This site on an acylphosphatase from unclassified Elusimicrobiota poses a mixed chemical problem. Greasy and aromatic side chains lie beside positively charged arginines, spread over helix, strand and loop, so a binder has to cover the former while accommodating the latter. Our candidate is a helical minibinder of 93 residues. Every structure and every verdict on binding here is a computed prediction, not a measurement.

Target: MVESCHIIFKGRVQGVGFRYTVMDIARTYPVKGFVRNLITGDVEVKVEGEKKIIEDFIKSIEKEMKRYIRKSEIDWGEYSGEFSKFEVRF

Starting binder: MKKVEEMTIEEKLEIARESIKEELAKLKGPPTDDELSEIAEKAMKRIEKELGPEEAKKFKKSKGGEEMMKFMDRMQEINNEEARKYMKRLEAQ

The binder's helices 2 and 4 face the target. Each round makes changes to the incumbent, the best design so far, and is judged against it.

## Round 1: Positions 44, 76 and 80

Q: In the binder, M44 on helix 2 rests against target F90, while Q76 and N80 on helix 4 graze target F90 and I39, respectively. What do M44F, Q76T and N80T do?

A: They bring a large predicted loss, with no reliable bound structure. A rigid ring may crowd F90, and β-branched threonines suit helices poorly.

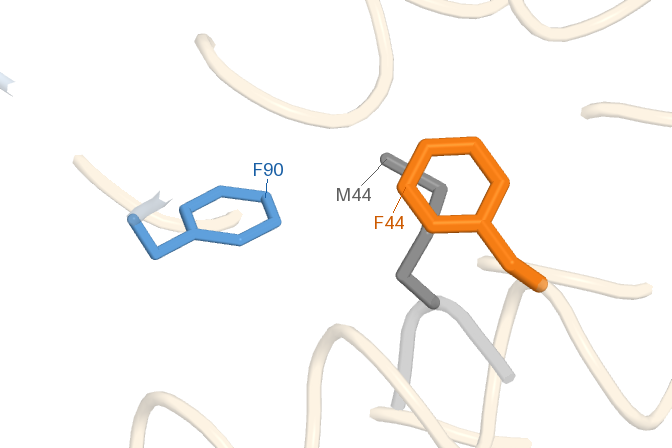
M44F overlaid on the incumbent's pose near target F90, with the old side chain gray, the new one orange and the target blue. The close-ups each come from a single predicted structure, whose polar contacts are dashed; the text counts only contacts that most of the models share.

## Round 2: Two aromatics

Q: S37 on helix 2 hydrogen-bonds to target R36 and the F90 backbone. M72 on helix 4 lies against target V88, R89 and F90. How do S37F and M72Y fare?

A: The predicted loss is large, and the placement becomes uncertain. Phenylalanine cannot make serine's side-chain hydrogen bonds, and either ring could be too bulky.

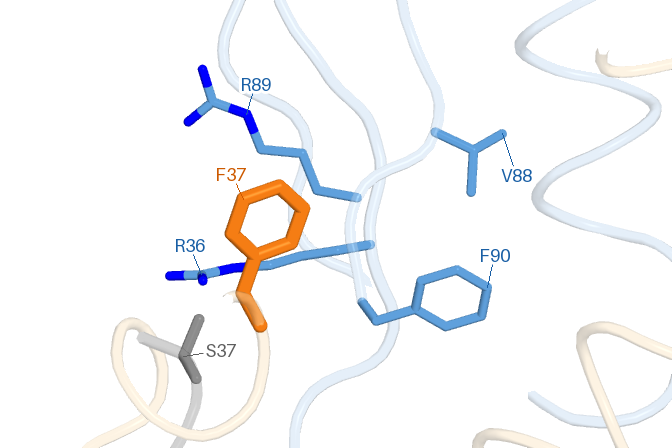
S37F with target R36, V88, R89 and F90.

## Round 3: Moving a glycine

Q: S37G removes that hydrogen-bonding side chain, while G64A enlarges a loop residue that skims target Y20, M23, R27 and V88. What follows?

A: A large predicted loss, without a dependable pose. The missing hydroxyl is a suspect shared with round 2, though G64A may contribute.

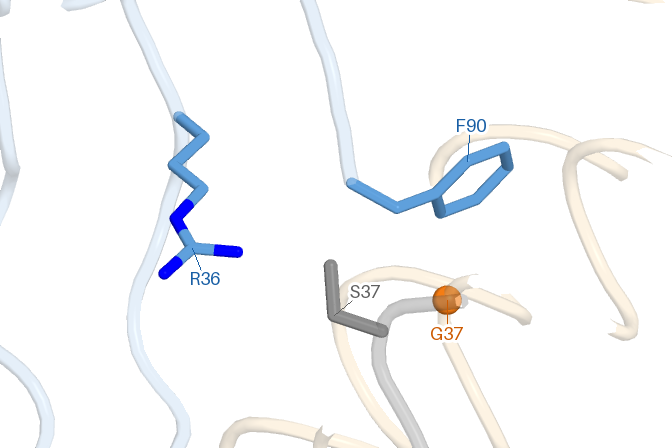
S37G overlaid on the incumbent's pose near target R36 and F90.

## Round 4: Positions 23, 27 and 33

Q: D33 on helix 2 only brushes target I39. E23 on helix 1 and L27 in a loop make no lasting contact. What about E23Q, L27I and D33E?

A: This is a predicted gain, and all three enter the incumbent. E33 packs against I39 and hydrogen-bonds to its backbone, plausibly because the extra methylene extends its reach. Q23 and I27 stay off the target, but their share cannot be separated.

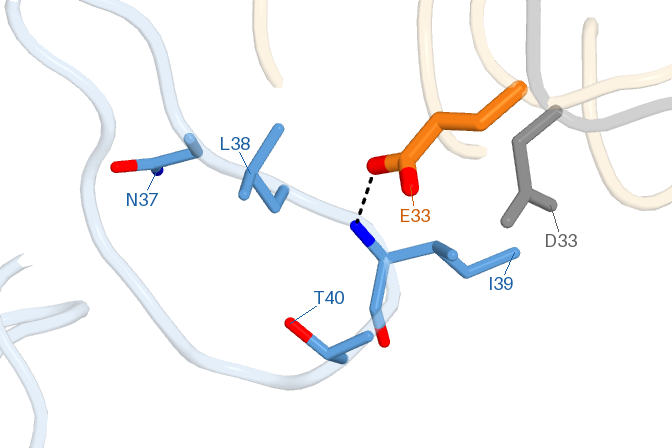
D33E with target N37, L38, I39 and T40.

## Round 5: Rearranging charges

Q: E41 on helix 2 touches target F90 and bonds to its backbone, M72 covers the same residue, and D73 on helix 4 forms a salt bridge with target R19. What comes of E41W, M72E and D73Y?

A: Predicted binding suffers a large loss, and no trustworthy pose emerges. Putting a charge against a hydrophobic patch while removing a salt bridge is probably costly.

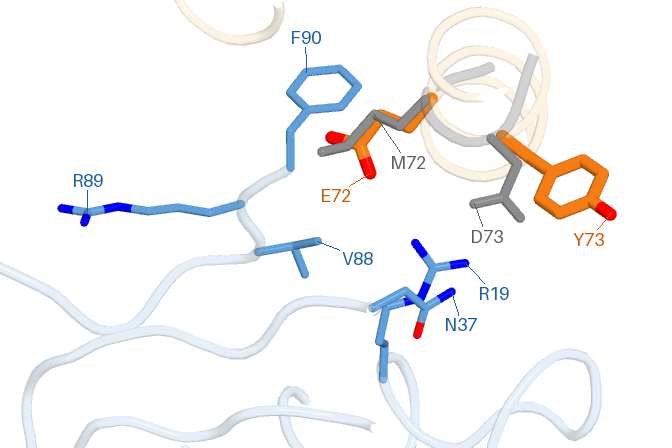
M72E and D73Y overlaid on the incumbent's pose near target R19, V88, R89 and F90.

## Round 6: Positions 37, 72 and 73

Q: S37G, M72F and D73Q replace the residues meeting target R36, F90 and R19, respectively. How does the design respond?

A: With a large predicted loss and no settled placement. Phenylalanine is hydrophobic but lacks methionine's flexibility, and the other changes remove polar anchors, so any could be responsible.

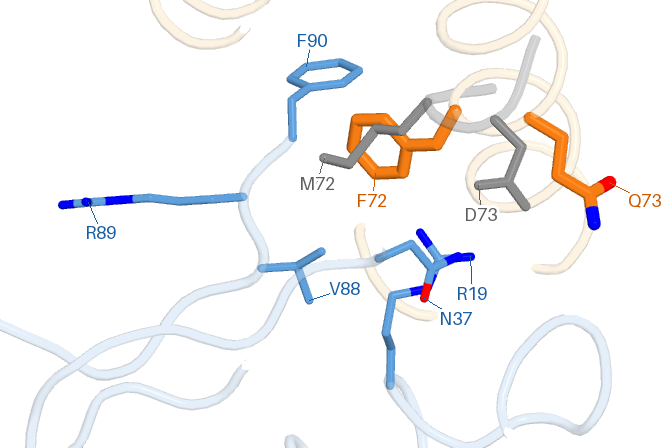
M72F and D73Q overlaid on the incumbent's pose near target R19, V88, R89 and F90.

## Round 7: Positions 40 and 67

Q: A40 on helix 2 sits against target F90, and E67 on helix 4 has no steady target partner. What do A40M and E67G yield?

A: A predicted loss. M40 still touches F90 and G67 stays off the target, so the contacts leave the result unexplained.

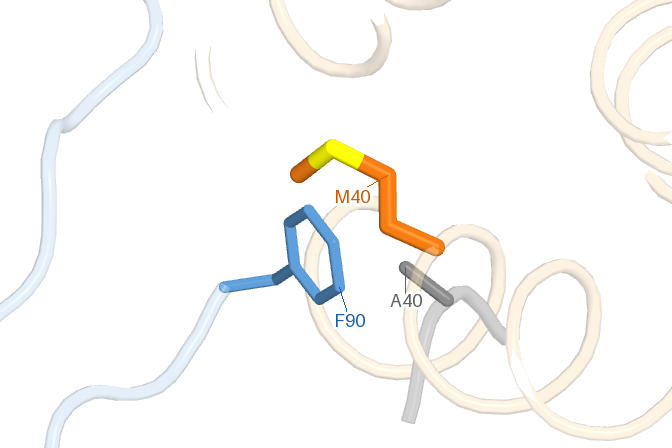
A40M beside target F90.

## Round 8: An amide and a hydroxyl

Q: E33 grips target I39 by packing and a backbone hydrogen bond, and G64 lightly touches target Y20, M23 and V88. What happens with E33Q and G64S?

A: The prediction is essentially unchanged, and the incumbent stays. Q33 keeps both interactions and reaches target L38, binder L36 meets I39, and S64 makes no steady contact. Position 33 apparently does not require a charge.

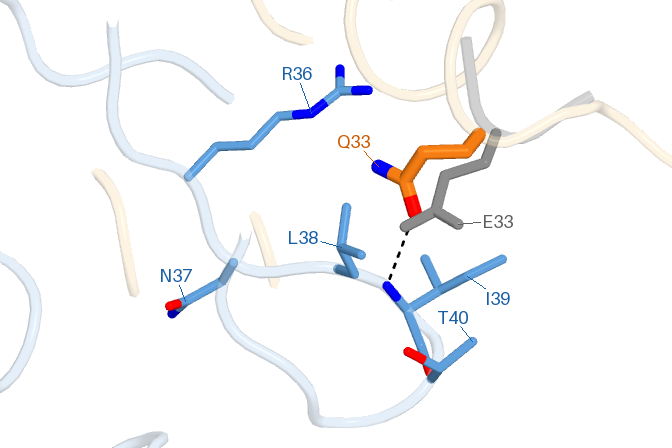
E33Q with target R36, N37, L38, I39 and T40.

## Round 9: Positions 33, 69 and 73

Q: M69 on helix 4 spans target R19, Y20, M23 and V88. How does M69Q fare with E33I and D73Y, which replace the partners of target I39 and R19?

A: The result is a large predicted loss with no credible pose. Glutamine may be too polar for methionine's spot, and isoleucine cannot supply E33's hydrogen bond.

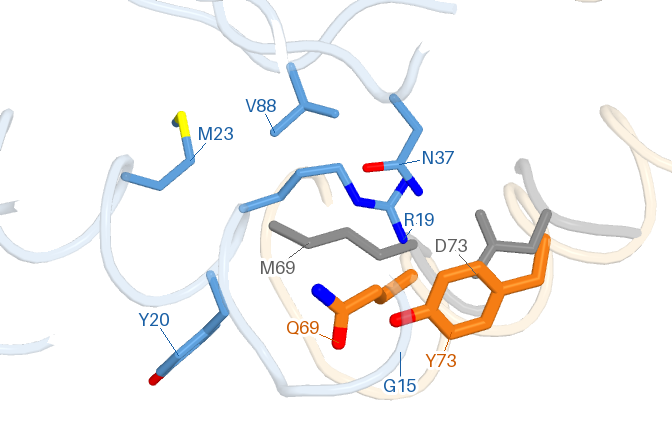
D73Y and M69Q overlaid on the incumbent's pose near target R19, Y20, M23 and V88.

## Round 10: Shorter and longer

Q: M69V shortens that wide-reaching methionine, and Q76R lengthens a residue at the edge of target F90. Where does that lead?

A: To a large predicted loss and an uncertain placement. Valine probably cannot span the patch, while arginine adds positive charge near an arginine-rich surface.

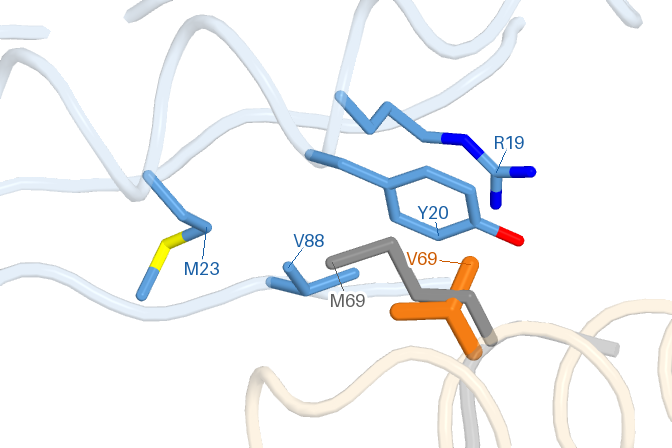
M69V with target R19, Y20, M23 and V88.

## Round 11: Positions 33 and 73

Q: What if E33N and D73Y alone replace the contacts with target I39 and R19?

A: There is a predicted loss, and the binder shifts. N33 keeps the backbone bond but packs against target L38 instead of I39. Y73 lies against target R19, Y20 and V88, without a salt bridge. Binder L36 and Q76 gain contacts, while E41, E66 and M69 lose some. The new packing seemingly fails to compensate.

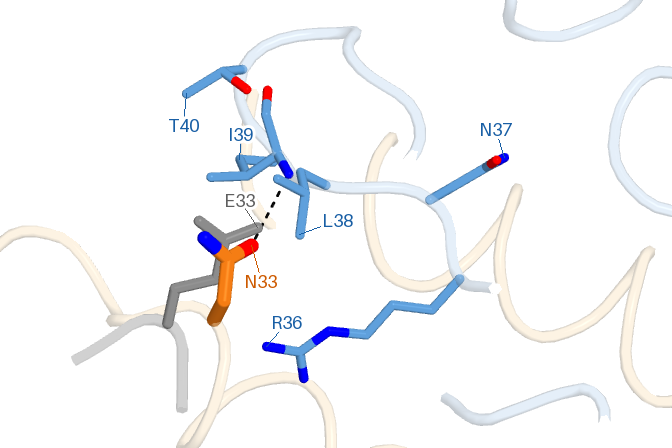
E33N with target R36, N37, L38, I39 and T40.

## Round 12: Two hydrophobic residues

Q: K63 on helix 3 has no stable target contact, and N80 just reaches target I39. What do K63L and N80F do?

A: They deliver a predicted gain and join the incumbent. L63 stays clear, while F80 covers target N37, L38 and I39. Binder L36 and R84 now meet I39, and Q76 meets target F90, although E41 loses its backbone bond and E66 and M72 lose some packing. Burying the loop's greasy side chains is the likely benefit, though N80F is not tested alone.

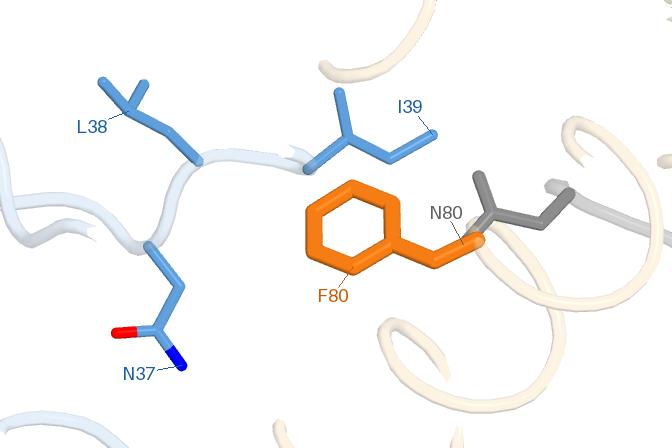
N80F with target N37, L38 and I39.

## Round 13: Two methionines

Q: On helix 4, M72 contacts target V88 and F90, and M75 also touches F90. What is the effect of M72Y and M75V?

A: A large predicted loss, with no reliable pose. Every replacement of M72 so far accompanies such a loss, suggesting a need for a flexible hydrophobic chain, though other changes always come along.

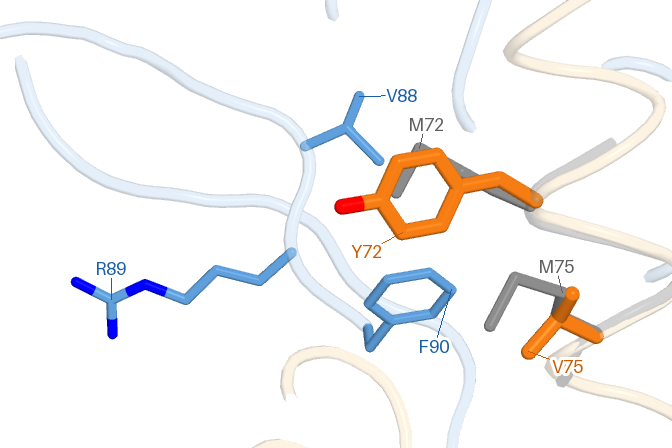
M72Y and M75V overlaid on the incumbent's pose near target V88, R89 and F90.

## Round 14: Positions 41, 66 and 80

Q: E41 rests on target F90, E66 on helix 4 grazes target Y20, and F80 covers the target's N37–I39 stretch. How do E41Q, E66L and F80Y compare?

A: They give a large predicted loss. Q41 and L66 make only glancing contacts, Y80 retains just I39, and binder L36 and R84 let go of it. The added hydroxyl may disturb the ring's fit.

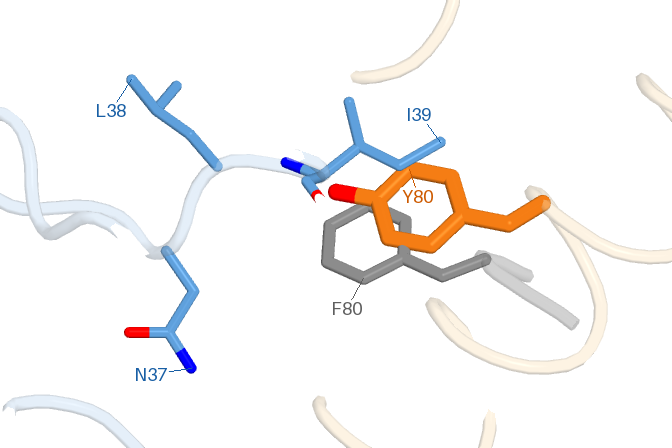
F80Y with target N37, L38 and I39.

## Round 15: Positions 41 and 80

Q: What happens when E41S and F80R replace those same partners of target F90 and N37–I39?

A: The design takes a predicted loss. S41 hardly reaches F90, R80 keeps only I39, and binder E33, L36 and R84 lose loop contacts, though M72 regains target R89. Like tyrosine, arginine may be too polar here, but both variants also change E41.

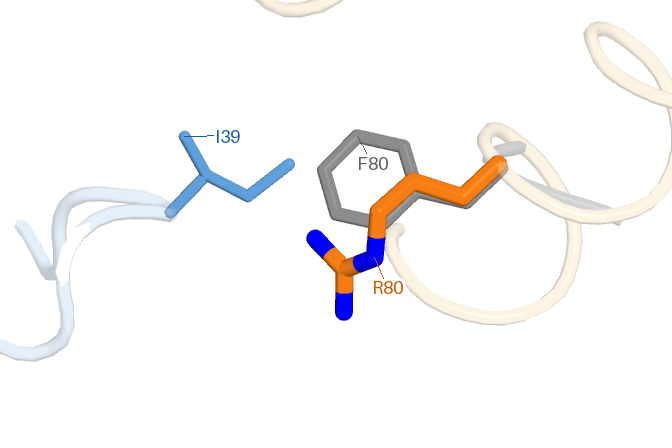
F80R beside target I39, with the old binder overlaid on the new pose.

## Round 16: Positions 40 and 67 revisited

Q: A40 still touches target F90, and E67 still lacks a target partner. What do A40M and E67G do alongside L63 and F80?

A: This time they produce a predicted gain and are kept. M40 packs against F90, and G67 makes no steady contact. Binder M69 now reaches F90 as M44 and M75 withdraw, and F80 leaves target N37. The contacts do not clearly explain the reversal from round 7; perhaps the round 12 changes leave room for methionine.

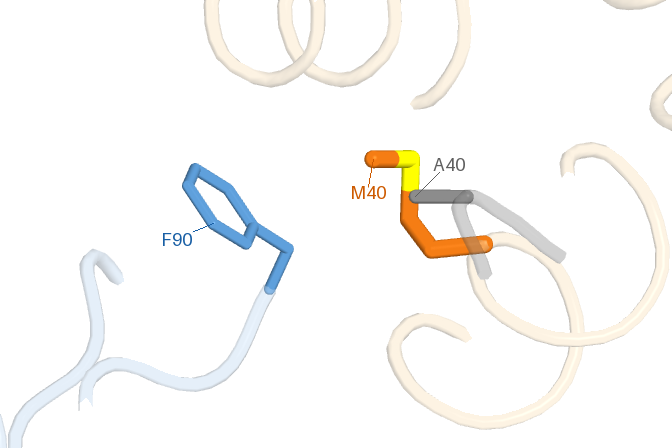
A40M next to target F90.

## What the target wants

The best design comes from round 16 and carries E23Q, L27I, D33E, A40M, K63L, E67G and N80F. It shows a large predicted gain over the start and a confidently modelled interface.

Final binder: MKKVEEMTIEEKLEIARESIKEQLAKIKGPPTEDELSEIMEKAMKRIEKELGPEEAKKFKKSLGGEGMMKFMDRMQEINFEEARKYMKRLEAQ

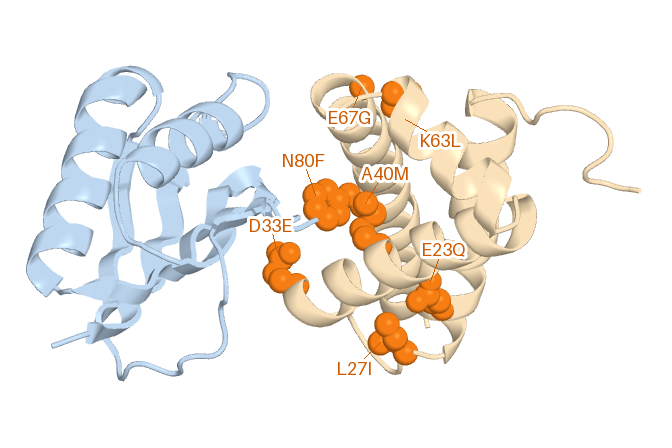
The final complex, with the target pale blue, the binder pale orange and side chains that differ from the start as orange spheres.

The predictions favor covering two hydrophobic patches. Target F90 is enclosed by binder M40, M69, M72 and Q76, with M69 also reaching target R19, Y20 and V88. Flexible methionines suit this patch, although M40 is favored only in the later background. The target's L38–I39 loop takes phenylalanine at binder position 80 and a long polar residue, glutamate or glutamine, at 33, supported by L36 and R84.

Polar anchors complete the modelled interface. Binder S37 bonds to target R36 and the F90 backbone, D34 pairs with target R36, and D73 pairs with target R19.

The predictions disfavor designs that lose the serine at 37 or the acid at 73, put rings or charge at 72, shorten or polarize 69, or add polarity to F80. Because these changes all come in combinations, each warning is an inference.